Biochemist: The target is the anti-sigma factor antagonist from Amycolatopsis acidicola: MSEFDEVRSLPVRATDLLRVRREDSASVVVLHFTGDIDLSTAGFLAEQLRLAEESAAPPASLVADLEGVGFLGSAGLMVLARQQEQCERRGIPFLIVGSSRAVVRSIEMAGLETVLRVVPTIQEALAV

The starting antibody Fv, numbered sequentially along each chain, is: VH: QVQLQQSGPDVVRPGVSVKISCKGSGYSFENFFMHWVKQSHAKSLEWIGVIQPFTGKTKYNQKFKGKAAITVDKSSSTAYLELARLTSEDSAIYYCASSDDYGLLEYWGQGTSVTVSS VL: DIVLTQSPATLSVTPGDSVSLSCRASQTVEDYLHWYQQKSHESPRLLIKYTSTLQSGIPSRFSGSGSGTDFTLSINSVETEDFGMYFCQQGNDPVLTFGAGTKLELK

Co-folded model of the target and the binder:
Amino acid sequence: MSEFDEVRSLPVRATDLLRVRREDSASVVVLHFTGDIDLSTAGFLAEQLRLAEESAAPPASLVADLEGVGFLGSAGLMVLARQQEQCERRGIPFLIVGSSRAVVRSIEMAGLETVLRVVPTIQEALAV
Amino acid sequence: QVQLQQSGPDVVRPGVSVKISCKGSGYSFENFFMHWVKQSHAKSLEWIGVIQPFTGKTKYNQKFKGKAAITVDKSSSTAYLELARLTSEDSAIYYCASSDDYGLLEYWGQGTSVTVSS
Amino acid sequence: DIVLTQSPATLSVTPGDSVSLSCRASQTVEDYLHWYQQKSHESPRLLIKYTSTLQSGIPSRFSGSGSGTDFTLSINSVETEDFGMYFCQQGNDPVLTFGAGTKLELK
């Protein structure tokens, strides 16, 4: 079972509140999230990031696209911070795409703006 | 069930300090912002400040800078509010409140009464 | 700081009445406007979050509406357990602020 096929061909299974669409290329794995990242969906976020990391090999990058995310709570921020730490240990660049106030503000209020690598567009994430 | 249990009431003399505790249970303590709110004389609610227990980041209402200090002990899932150099204006009920969202006060403690006796 | 003005200060009603409580912000708070109920000798309780989302466990007779600077909490068919204080609070600004409250009391 390929992570590509499962994500691209199937309805969202974890929750109606958070969905993901995965895109892979030779050098990057991109996860496009849509919905809310709160206590009830943070586990789904973590699982999808873990699955994508398993299929990424250095020098490939992992990108979490949060442009479709309307709420990013503290539980989700902790998942992202832990994923950043894990990707660093494995030499996998981890980037977050986010320009909405909901995403940017949440990262700032939690004090994670220097921990997480956030860029405003997918084009900027791919240029890394 | 999220529960926030605060320490009992304090009656203190002016000029001393007091430290109020708020123990969280039924959730991952590090995942939620922890806020403190002052309620003076039954009506007025004032936000004191917030801490994110995972990062340790705090933010304070400017009115309470120099008066209030917010800390956490992650190992005991407990937040603290310390109030310094107490005056009669500090007599109030103090609430802790937690939420996944910075701007929301979703779960509230039972409140701690502080009385500054002259 | 964002000032929230609640009106009326006191609202006297008979059980079964339907009422509306107003909260006006000095500048836009988008939809980051929340409503709390505080009964005598209790801590505040979240009723409505993000302008219109009912908190779990809150009766459906409560509802919220509005946007930007003008917000309304509505109670359809007030029950005797609903008497108490109602506060609005904004979370749009990093410095959180509350309205002065509306007292809902028996006429």
């Amino acid at each position: 079972m390929s992570e590509f096929d499962e994500v691209r061909s199937l309805p969202v299974r974890a929750t109606d509140l958070l969905r993901v669409r995965r895109e892979d290329s030779a050098s990057v794995v991109v996860l496009h999230f849509t919905g809310d990242i709160d206590l009830s969906t943070a586990g789904f976020l973590a699982e999808q990031l873990r699955l994508a990391e398993e299929s990424a090999a250095p020098p490939a990058s992992l990108v979490a696209d949060l442009e479709g995310v309307g709420f990013l709570g503290s539980a989700g921020l902790m998942v992202l911070a832990r994923q950043q730490e894990q990707c660093e240990r494995r030499g996998i660049p981890f980037l977050i795409v986010g320009s909405s106030r909901a995403v940017v503000r949440s990262i700032e209020m939690a004090g994670l703006e220097t921990v997480l690598r956030v860029v405003p567009t997918i084009q900027e994430a791919l240029a890394v | 069930q999220v529960q926030l249990q605060q320490s009992g009431p304090d009656v203190v003399r002016p000029g001393v300090s007091v430290k109020i505790s708020c123990k969280g249970s039924g959730y991952s303590f590090e995942n939620f912002f922890m806020h403190w709110v002052k309620q003076s004389h039954a009506k007025s609610l004032e936000w004191i400040g917030v801490i994110q227990p995972f990062t340790g980041k705090t933010k304070y209402n400017q009115k309470f800078k120099g008066k209030a200090a917010i800390t956490v002990d992650k190992s005991s899932s407990t937040a603290y509010l310390e109030l310094a150099r107490l005056t009669s204006e500090d007599s109030a009920i103090y609430y802790c409140a937690s939420s996944d969202d910075y701007g929301l006060l979703e779960y509230w403690g039972q409140g701690t009464s502080v009385t500054v006796s002259s | 700081d964002i000032v929230l003005t609640q009106s009326p200060a006191t609202l006297s009603v008979t059980p079964g009445d339907s009422v509306s409580l107003s909260c006006r912000a000095s500048q836009t708070v988008e939809d980051y406007l929340h409503w709390y109920q505080q009964k005598s000798h209790e801590s505040p309780r979240l009723l409505i979050k993000y302008t219109s989302t009912l908190q779990s466990g809150i009766p459906s007779r409560f509802s919220g509406s509005g946007s930007g600077t003008d917000f309304t909490l509505s109670i359809n068919s007030v029950e005797t357990e609903d008497f108490g204080m109602y506060f609005c609070q904004q979370g749009n600004d990093p410095v959180l602020t509350f309205g002065a409250g509306t007292k809902l009391e028996l006429k």

Structural biologist: Every structure and effect on binding here is a computational prediction, not a measurement.

Biochemist: The first step is H:Phe54Trp + H:Asp100Leu. The antibody's H:Phe54 touches target Met78 and Ala81, while H:Asp100 hydrogen-bonds to the target backbone at Leu39, Ser74 and Ala75. Should this pair enter affinity maturation?

Structural biologist: No; predicted binding falls sharply. No reliable pose emerges, though leucine cannot make aspartate's side-chain hydrogen bonds.

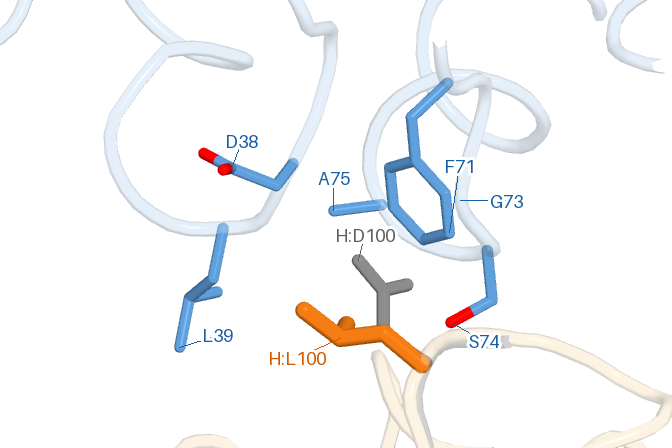
H:Asp100Leu near Leu39, Ser74 and Ala75, with the old side chain gray, the new orange and target residues blue. Here and below, any dashes link polar atoms that lie close in one sampled model; a bond that most other predictions lack is treated as absent in the text.

Biochemist: H:Asp101Tyr + H:Tyr102Val changes residues touching target Phe71 and Met109, respectively. Which way does binding move?

Structural biologist: Steeply downward, in the prediction. Both contacts persist and valine adds target Ser106, while L:Pro94 loses Met109. That hardly explains so large a drop.

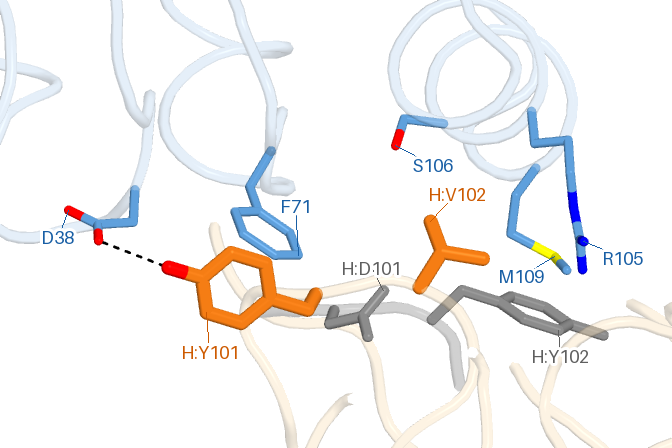
H:Asp101Tyr + H:Tyr102Val near target Phe71, Ser106 and Met109.

Biochemist: H:Glu30 forms a salt bridge with target Arg82, and H:Asp101 touches Phe71. Does H:Glu30Pro + H:Asp101Pro disrupt association?

Structural biologist: Yes, predicted association suffers severely, with no dependable pose. The prolines remove two charges and may distort their loops.

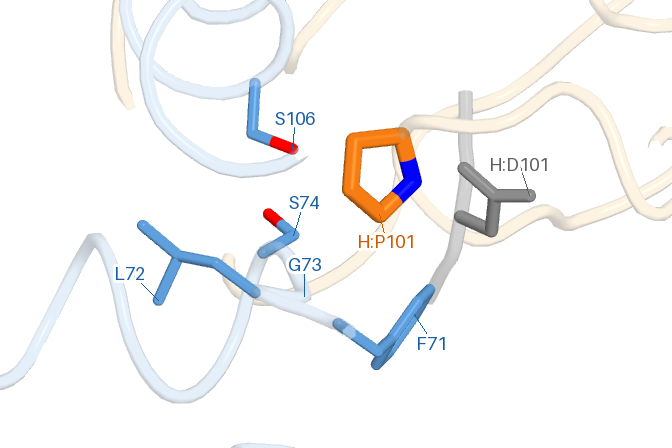
H:Asp101Pro overlaid on the baseline pose, near target Phe71 and Ser74.

Biochemist: H:Asn31 contacts target Ser74, Ala75 and Met78; H:Thr55 hydrogen-bonds to Ala110's backbone. Is H:Asn31Glu + H:Thr55Asn good or bad for binding?

Structural biologist: Good, as modelled, and it becomes the baseline. H:Glu31 adds a backbone hydrogen bond to Ala75, while H:Asn55 only grazes Leu112. Target Arg105 gains a salt bridge with H:Asp101 and contact with L:Tyr32, perhaps outweighing losses around Ala110.

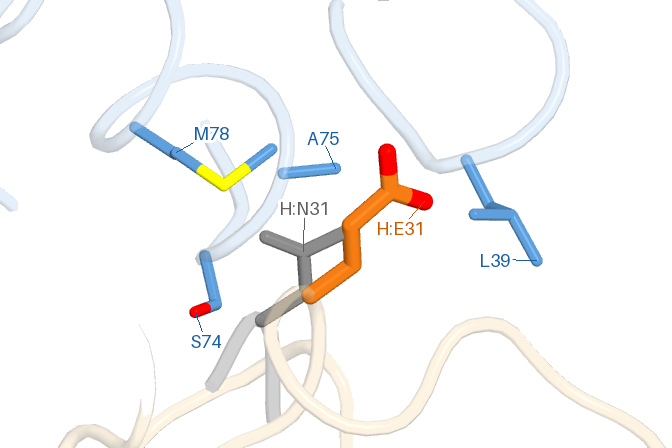
H:Asn31Glu near target Ser74, Ala75 and Met78.

Biochemist: H:Asp100 bonds to the target backbone at Ser74 and Ala75; L:Asp93 brushes Met109. Would H:Asp100Glu + L:Asp93Gly hold more firmly?

Structural biologist: No, the predicted grip is about the same, so the baseline stays. The longer glutamate bonds to Leu39's backbone instead, possibly an even trade.

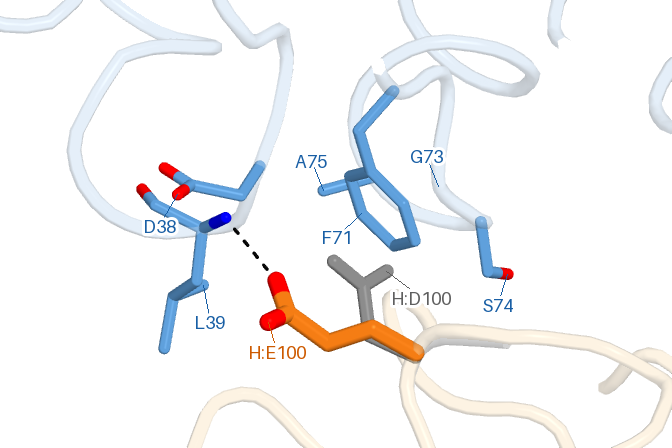
H:Asp100Glu near target Asp38, Leu39 and Ser74.

Biochemist: H:Phe54 rests against target Leu77, Met78 and Ala81, and L:Tyr32 against Arg105. Is H:Phe54Val + L:Tyr32Gly worth carrying forward?

Structural biologist: No; it is expected to undermine binding badly. The pose is uncertain, but removing both rings probably sacrifices packing.

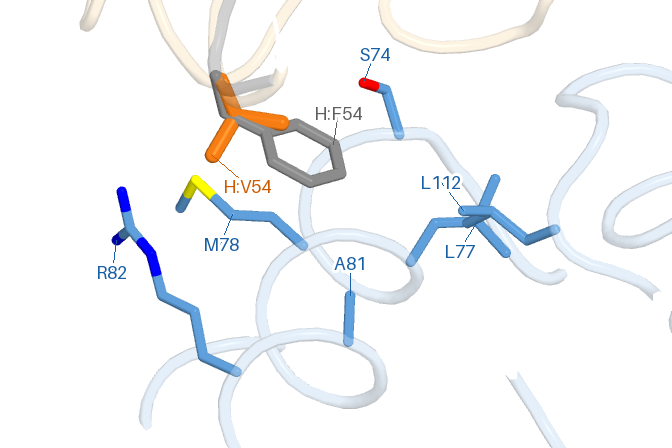
H:Phe54Val overlaid on the baseline pose, near target Leu77, Met78 and Ala81.

Biochemist: H:Phe54Met + L:Pro94Ala replaces that same phenylalanine and a proline skimming target Met109. Where does binding go?

Structural biologist: Far down, by prediction. Alanine touches Met109, but H:Met54 keeps only Met78, and the Arg105 salt bridge disappears. A flexible chain may cover this helix less well than phenylalanine.

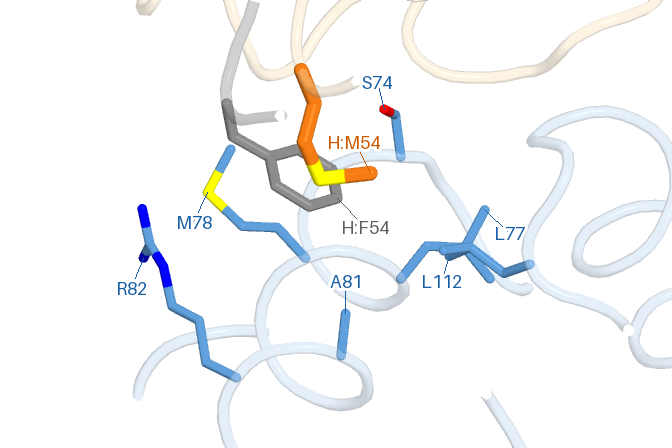
H:Phe54Met near target Leu77, Met78 and Ala81.

Biochemist: H:Phe32 lies against target Leu39, and H:Asn55 grazes Leu112. Does H:Phe32Lys + H:Asn55Gly disturb association?

Structural biologist: Yes, modelled association weakens. Lysine scarcely reaches Leu39 and glycine makes no lasting contact, so lost hydrophobic packing may contribute.

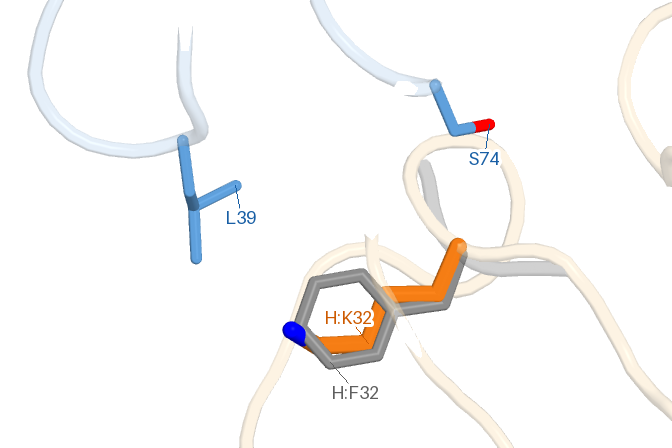
H:Phe32Lys near target Leu39 and Ser74.

Biochemist: H:Gln52 lightly contacts target Ser74, Leu77 and Ala110; H:Lys57 touches Gly111. Good or bad: H:Gln52Leu + H:Lys57Phe?

Structural biologist: Good for predicted binding, and both join the baseline. Leucine meets Ala110, phenylalanine covers Met109 through Gly111, and H:Asn55 bonds to Ala110's backbone. Nonpolar side chains seem to suit this nonpolar stretch, even though the Arg105 salt bridge is lost.

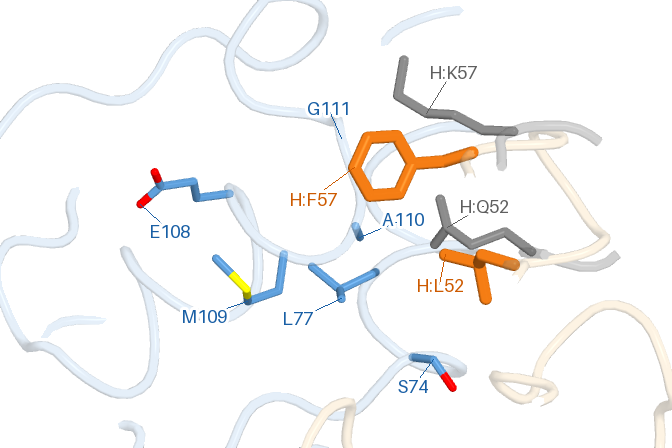
H:Gln52Leu + H:Lys57Phe near target Met109, Ala110 and Gly111.

Biochemist: H:Phe33 touches target Ser74, Met109 and Ala110; L:Gly91's backbone bonds to Arg105. Would H:Phe33His + L:Gly91Phe tighten the hold?

Structural biologist: No, the computed hold is much looser. L:Phe91 keeps that bond and reaches Met109, but histidine retains only Ser74. Its polar ring may suit the patch poorly, or the added light-chain bulk may displace neighbours.

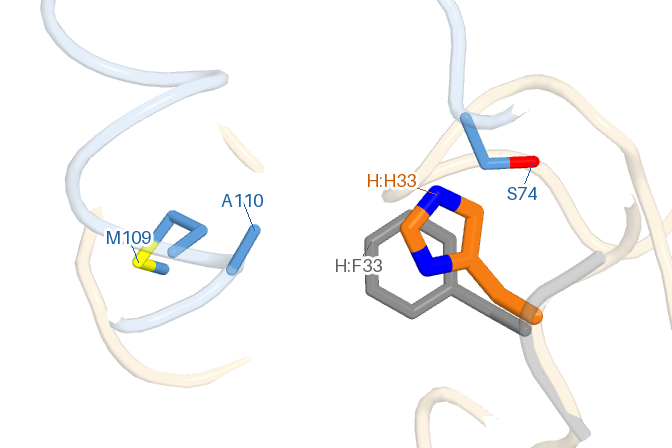
H:Phe33His near target Ser74, Met109 and Ala110.

Biochemist: L:Glu30 forms a salt bridge with target Arg101; L:Asn92 hydrogen-bonds to Arg101 and Arg105. Does L:Glu30Arg + L:Asn92Ser belong in affinity maturation?

Structural biologist: No; predicted binding declines. Serine preserves the hydrogen bonds, but L:Arg30 puts positive charge beside Arg101, plausibly turning attraction into repulsion.

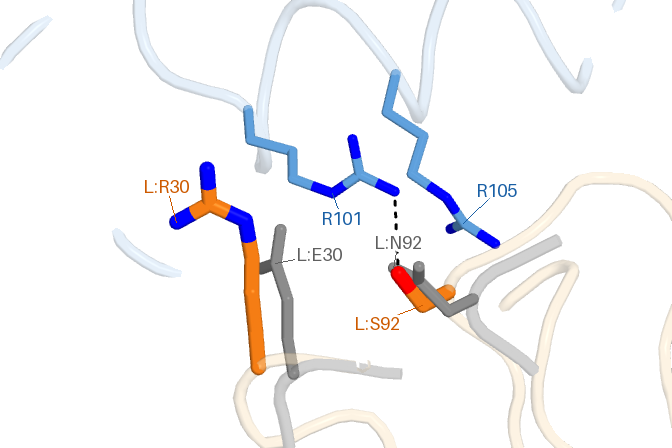
L:Glu30Arg + L:Asn92Ser near target Arg101 and Arg105.

Biochemist: H:Leu52Asn + L:Asn92Glu changes the leucine on target Ala110 and that same asparagine. Which direction does binding take?

Structural biologist: Downward, as computed, although H:Asn52 bonds to Ala110's backbone and L:Glu92 pairs with Arg101's charge. These polar contacts may not repay the cost of shedding water and losing leucine's packing.

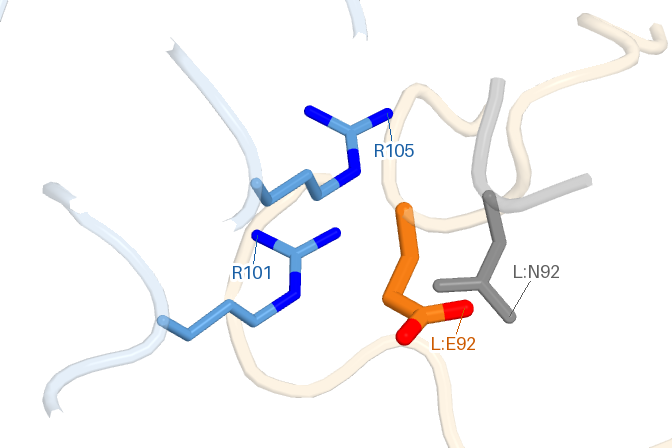
L:Asn92Glu near target Arg101 and Arg105.

Biochemist: H:Asp100 now contacts target Phe71 and Ser74, and H:Tyr102 touches Met109. Is association disrupted by H:Asp100Tyr + H:Tyr102Thr?

Structural biologist: Yes, severely, the prediction says. H:Tyr100 meets Asp38, Leu39 and Phe71, and threonine meets Ser106 and Met109. The backbone hydrogen bonds to Ser74 vanish, however, and extra packing may be a poor substitute.

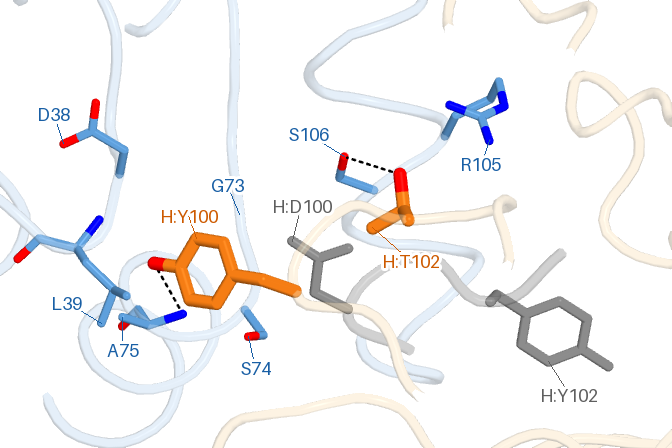
H:Asp100Tyr + H:Tyr102Thr near target Asp38, Leu39, Ser74 and Ser106.

Biochemist: H:Asn55 bonds to target Ala110, and H:Phe57 spans Met109 through Gly111. Is H:Asn55Met + H:Phe57Leu helpful or harmful?

Structural biologist: Harmful to predicted binding. Methionine trades the hydrogen bond for contact with Leu112, leucine reaches only Ala110, and H:Phe33 loses Met109 and Ala110. Thinner coverage of this patch is the likely cost.

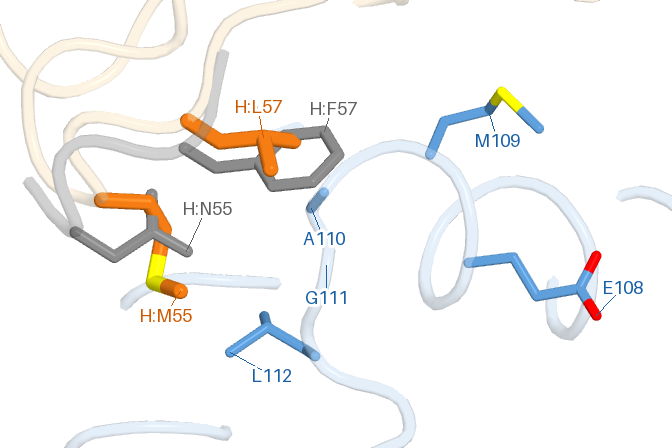
H:Asn55Met + H:Phe57Leu near target Met109, Ala110, Gly111 and Leu112.

Biochemist: With H:Asp100 still on target Phe71 and Ser74, and H:Tyr102 on Met109, would H:Asp100Glu + H:Tyr102His grip more firmly?

Structural biologist: Yes, more firmly as modelled, making this the baseline. Glutamate keeps the Ser74 bonds, touches Asp38 and bonds to Leu39's backbone; histidine stays against Met109 and bonds to its backbone. H:Asp100Glu was earlier part of a neutral pair, so the gain may depend on histidine or the changed surroundings.

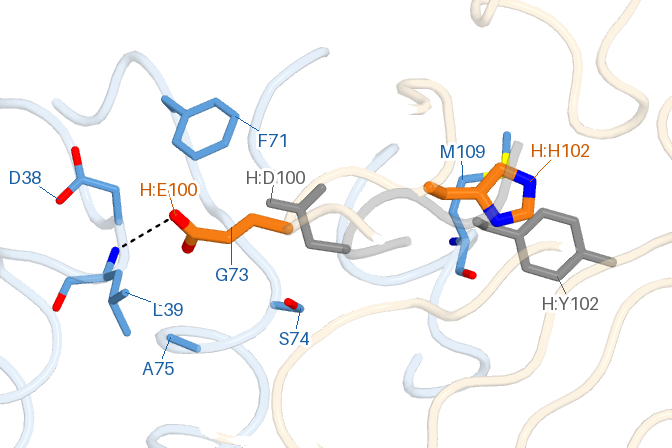
H:Asp100Glu + H:Tyr102His near target Leu39, Ser74 and Met109.

Biochemist: In this baseline H:Asp101 again forms a salt bridge with target Arg105, which also bonds to L:Gly91's backbone. Should H:Asp101Ser + L:Gly91Lys go forward?

Structural biologist: No; binding is expected to weaken. Serine touches Phe71, lysine hardly reaches Met109, and both links to Arg105 disappear. Removing an acid while adding a base probably makes the site less welcoming to arginine.

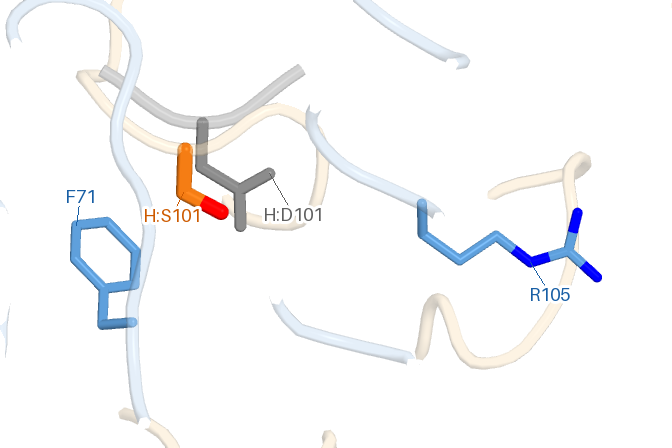
H:Asp101Ser near target Phe71 and Arg105.

Biochemist: H:Glu100 engages target Asp38, Leu39 and Ser74, whereas L:Thr53 has no stable target contact. How does binding shift with H:Glu100Leu + L:Thr53Ile?

Structural biologist: Sharply downward, by prediction. Isoleucine makes no stable contact either. Leucine touches Leu39 and Ala75 and keeps the Ser74 bonds, but loses the hydrogen bond to Leu39, suggesting that the carboxylate matters.

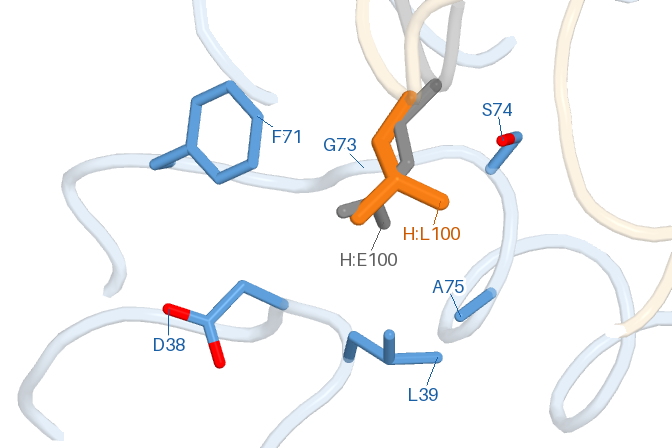
H:Glu100Leu near target Leu39, Ser74 and Ala75.

Biochemist: Which design comes out best overall?

Structural biologist: The one carrying H:Asn31Glu + H:Gln52Leu + H:Thr55Asn + H:Lys57Phe + H:Asp100Glu + H:Tyr102His, predicted to bind far better than the start: VH: QVQLQQSGPDVVRPGVSVKISCKGSGYSFEEFFMHWVKQSHAKSLEWIGVILPFNGFTKYNQKFKGKAAITVDKSSSTAYLELARLTSEDSAIYYCASSEDHGLLEYWGQGTSVTVSS VL: DIVLTQSPATLSVTPGDSVSLSCRASQTVEDYLHWYQQKSHESPRLLIKYTSTLQSGIPSRFSGSGSGTDFTLSINSVETEDFGMYFCQQGNDPVLTFGAGTKLELK

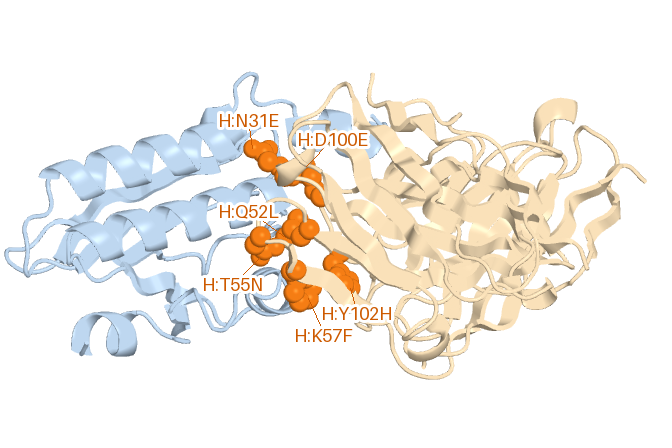
The final complex, with the target pale blue, the antibody pale orange and mutated side chains as orange spheres.

Biochemist: What does this target want from a binder?

Structural biologist: The mutations come in pairs, so individual roles are inferred. The predictions favor hydrophobic cover: H:Phe32 on target Leu39, H:Phe54 on Leu77 and Met78, and H:Phe33, H:Leu52 and H:Phe57 across Met109 to Gly111.

They also favor hydrogen bonds to the target backbone, from H:Glu100 to Leu39 and Ser74, H:Asn55 to Ala110, and H:His102 to Met109. Acids should face the target's arginines: H:Glu30 at Arg82, L:Glu30 at Arg101 and H:Asp101 at Arg105.

They disfavor replacing those phenylalanines, putting leucine or tyrosine in place of H:Glu100, swapping the heavy chain's salt-bridging acids for prolines, and bringing positive charge near Arg101 or Arg105.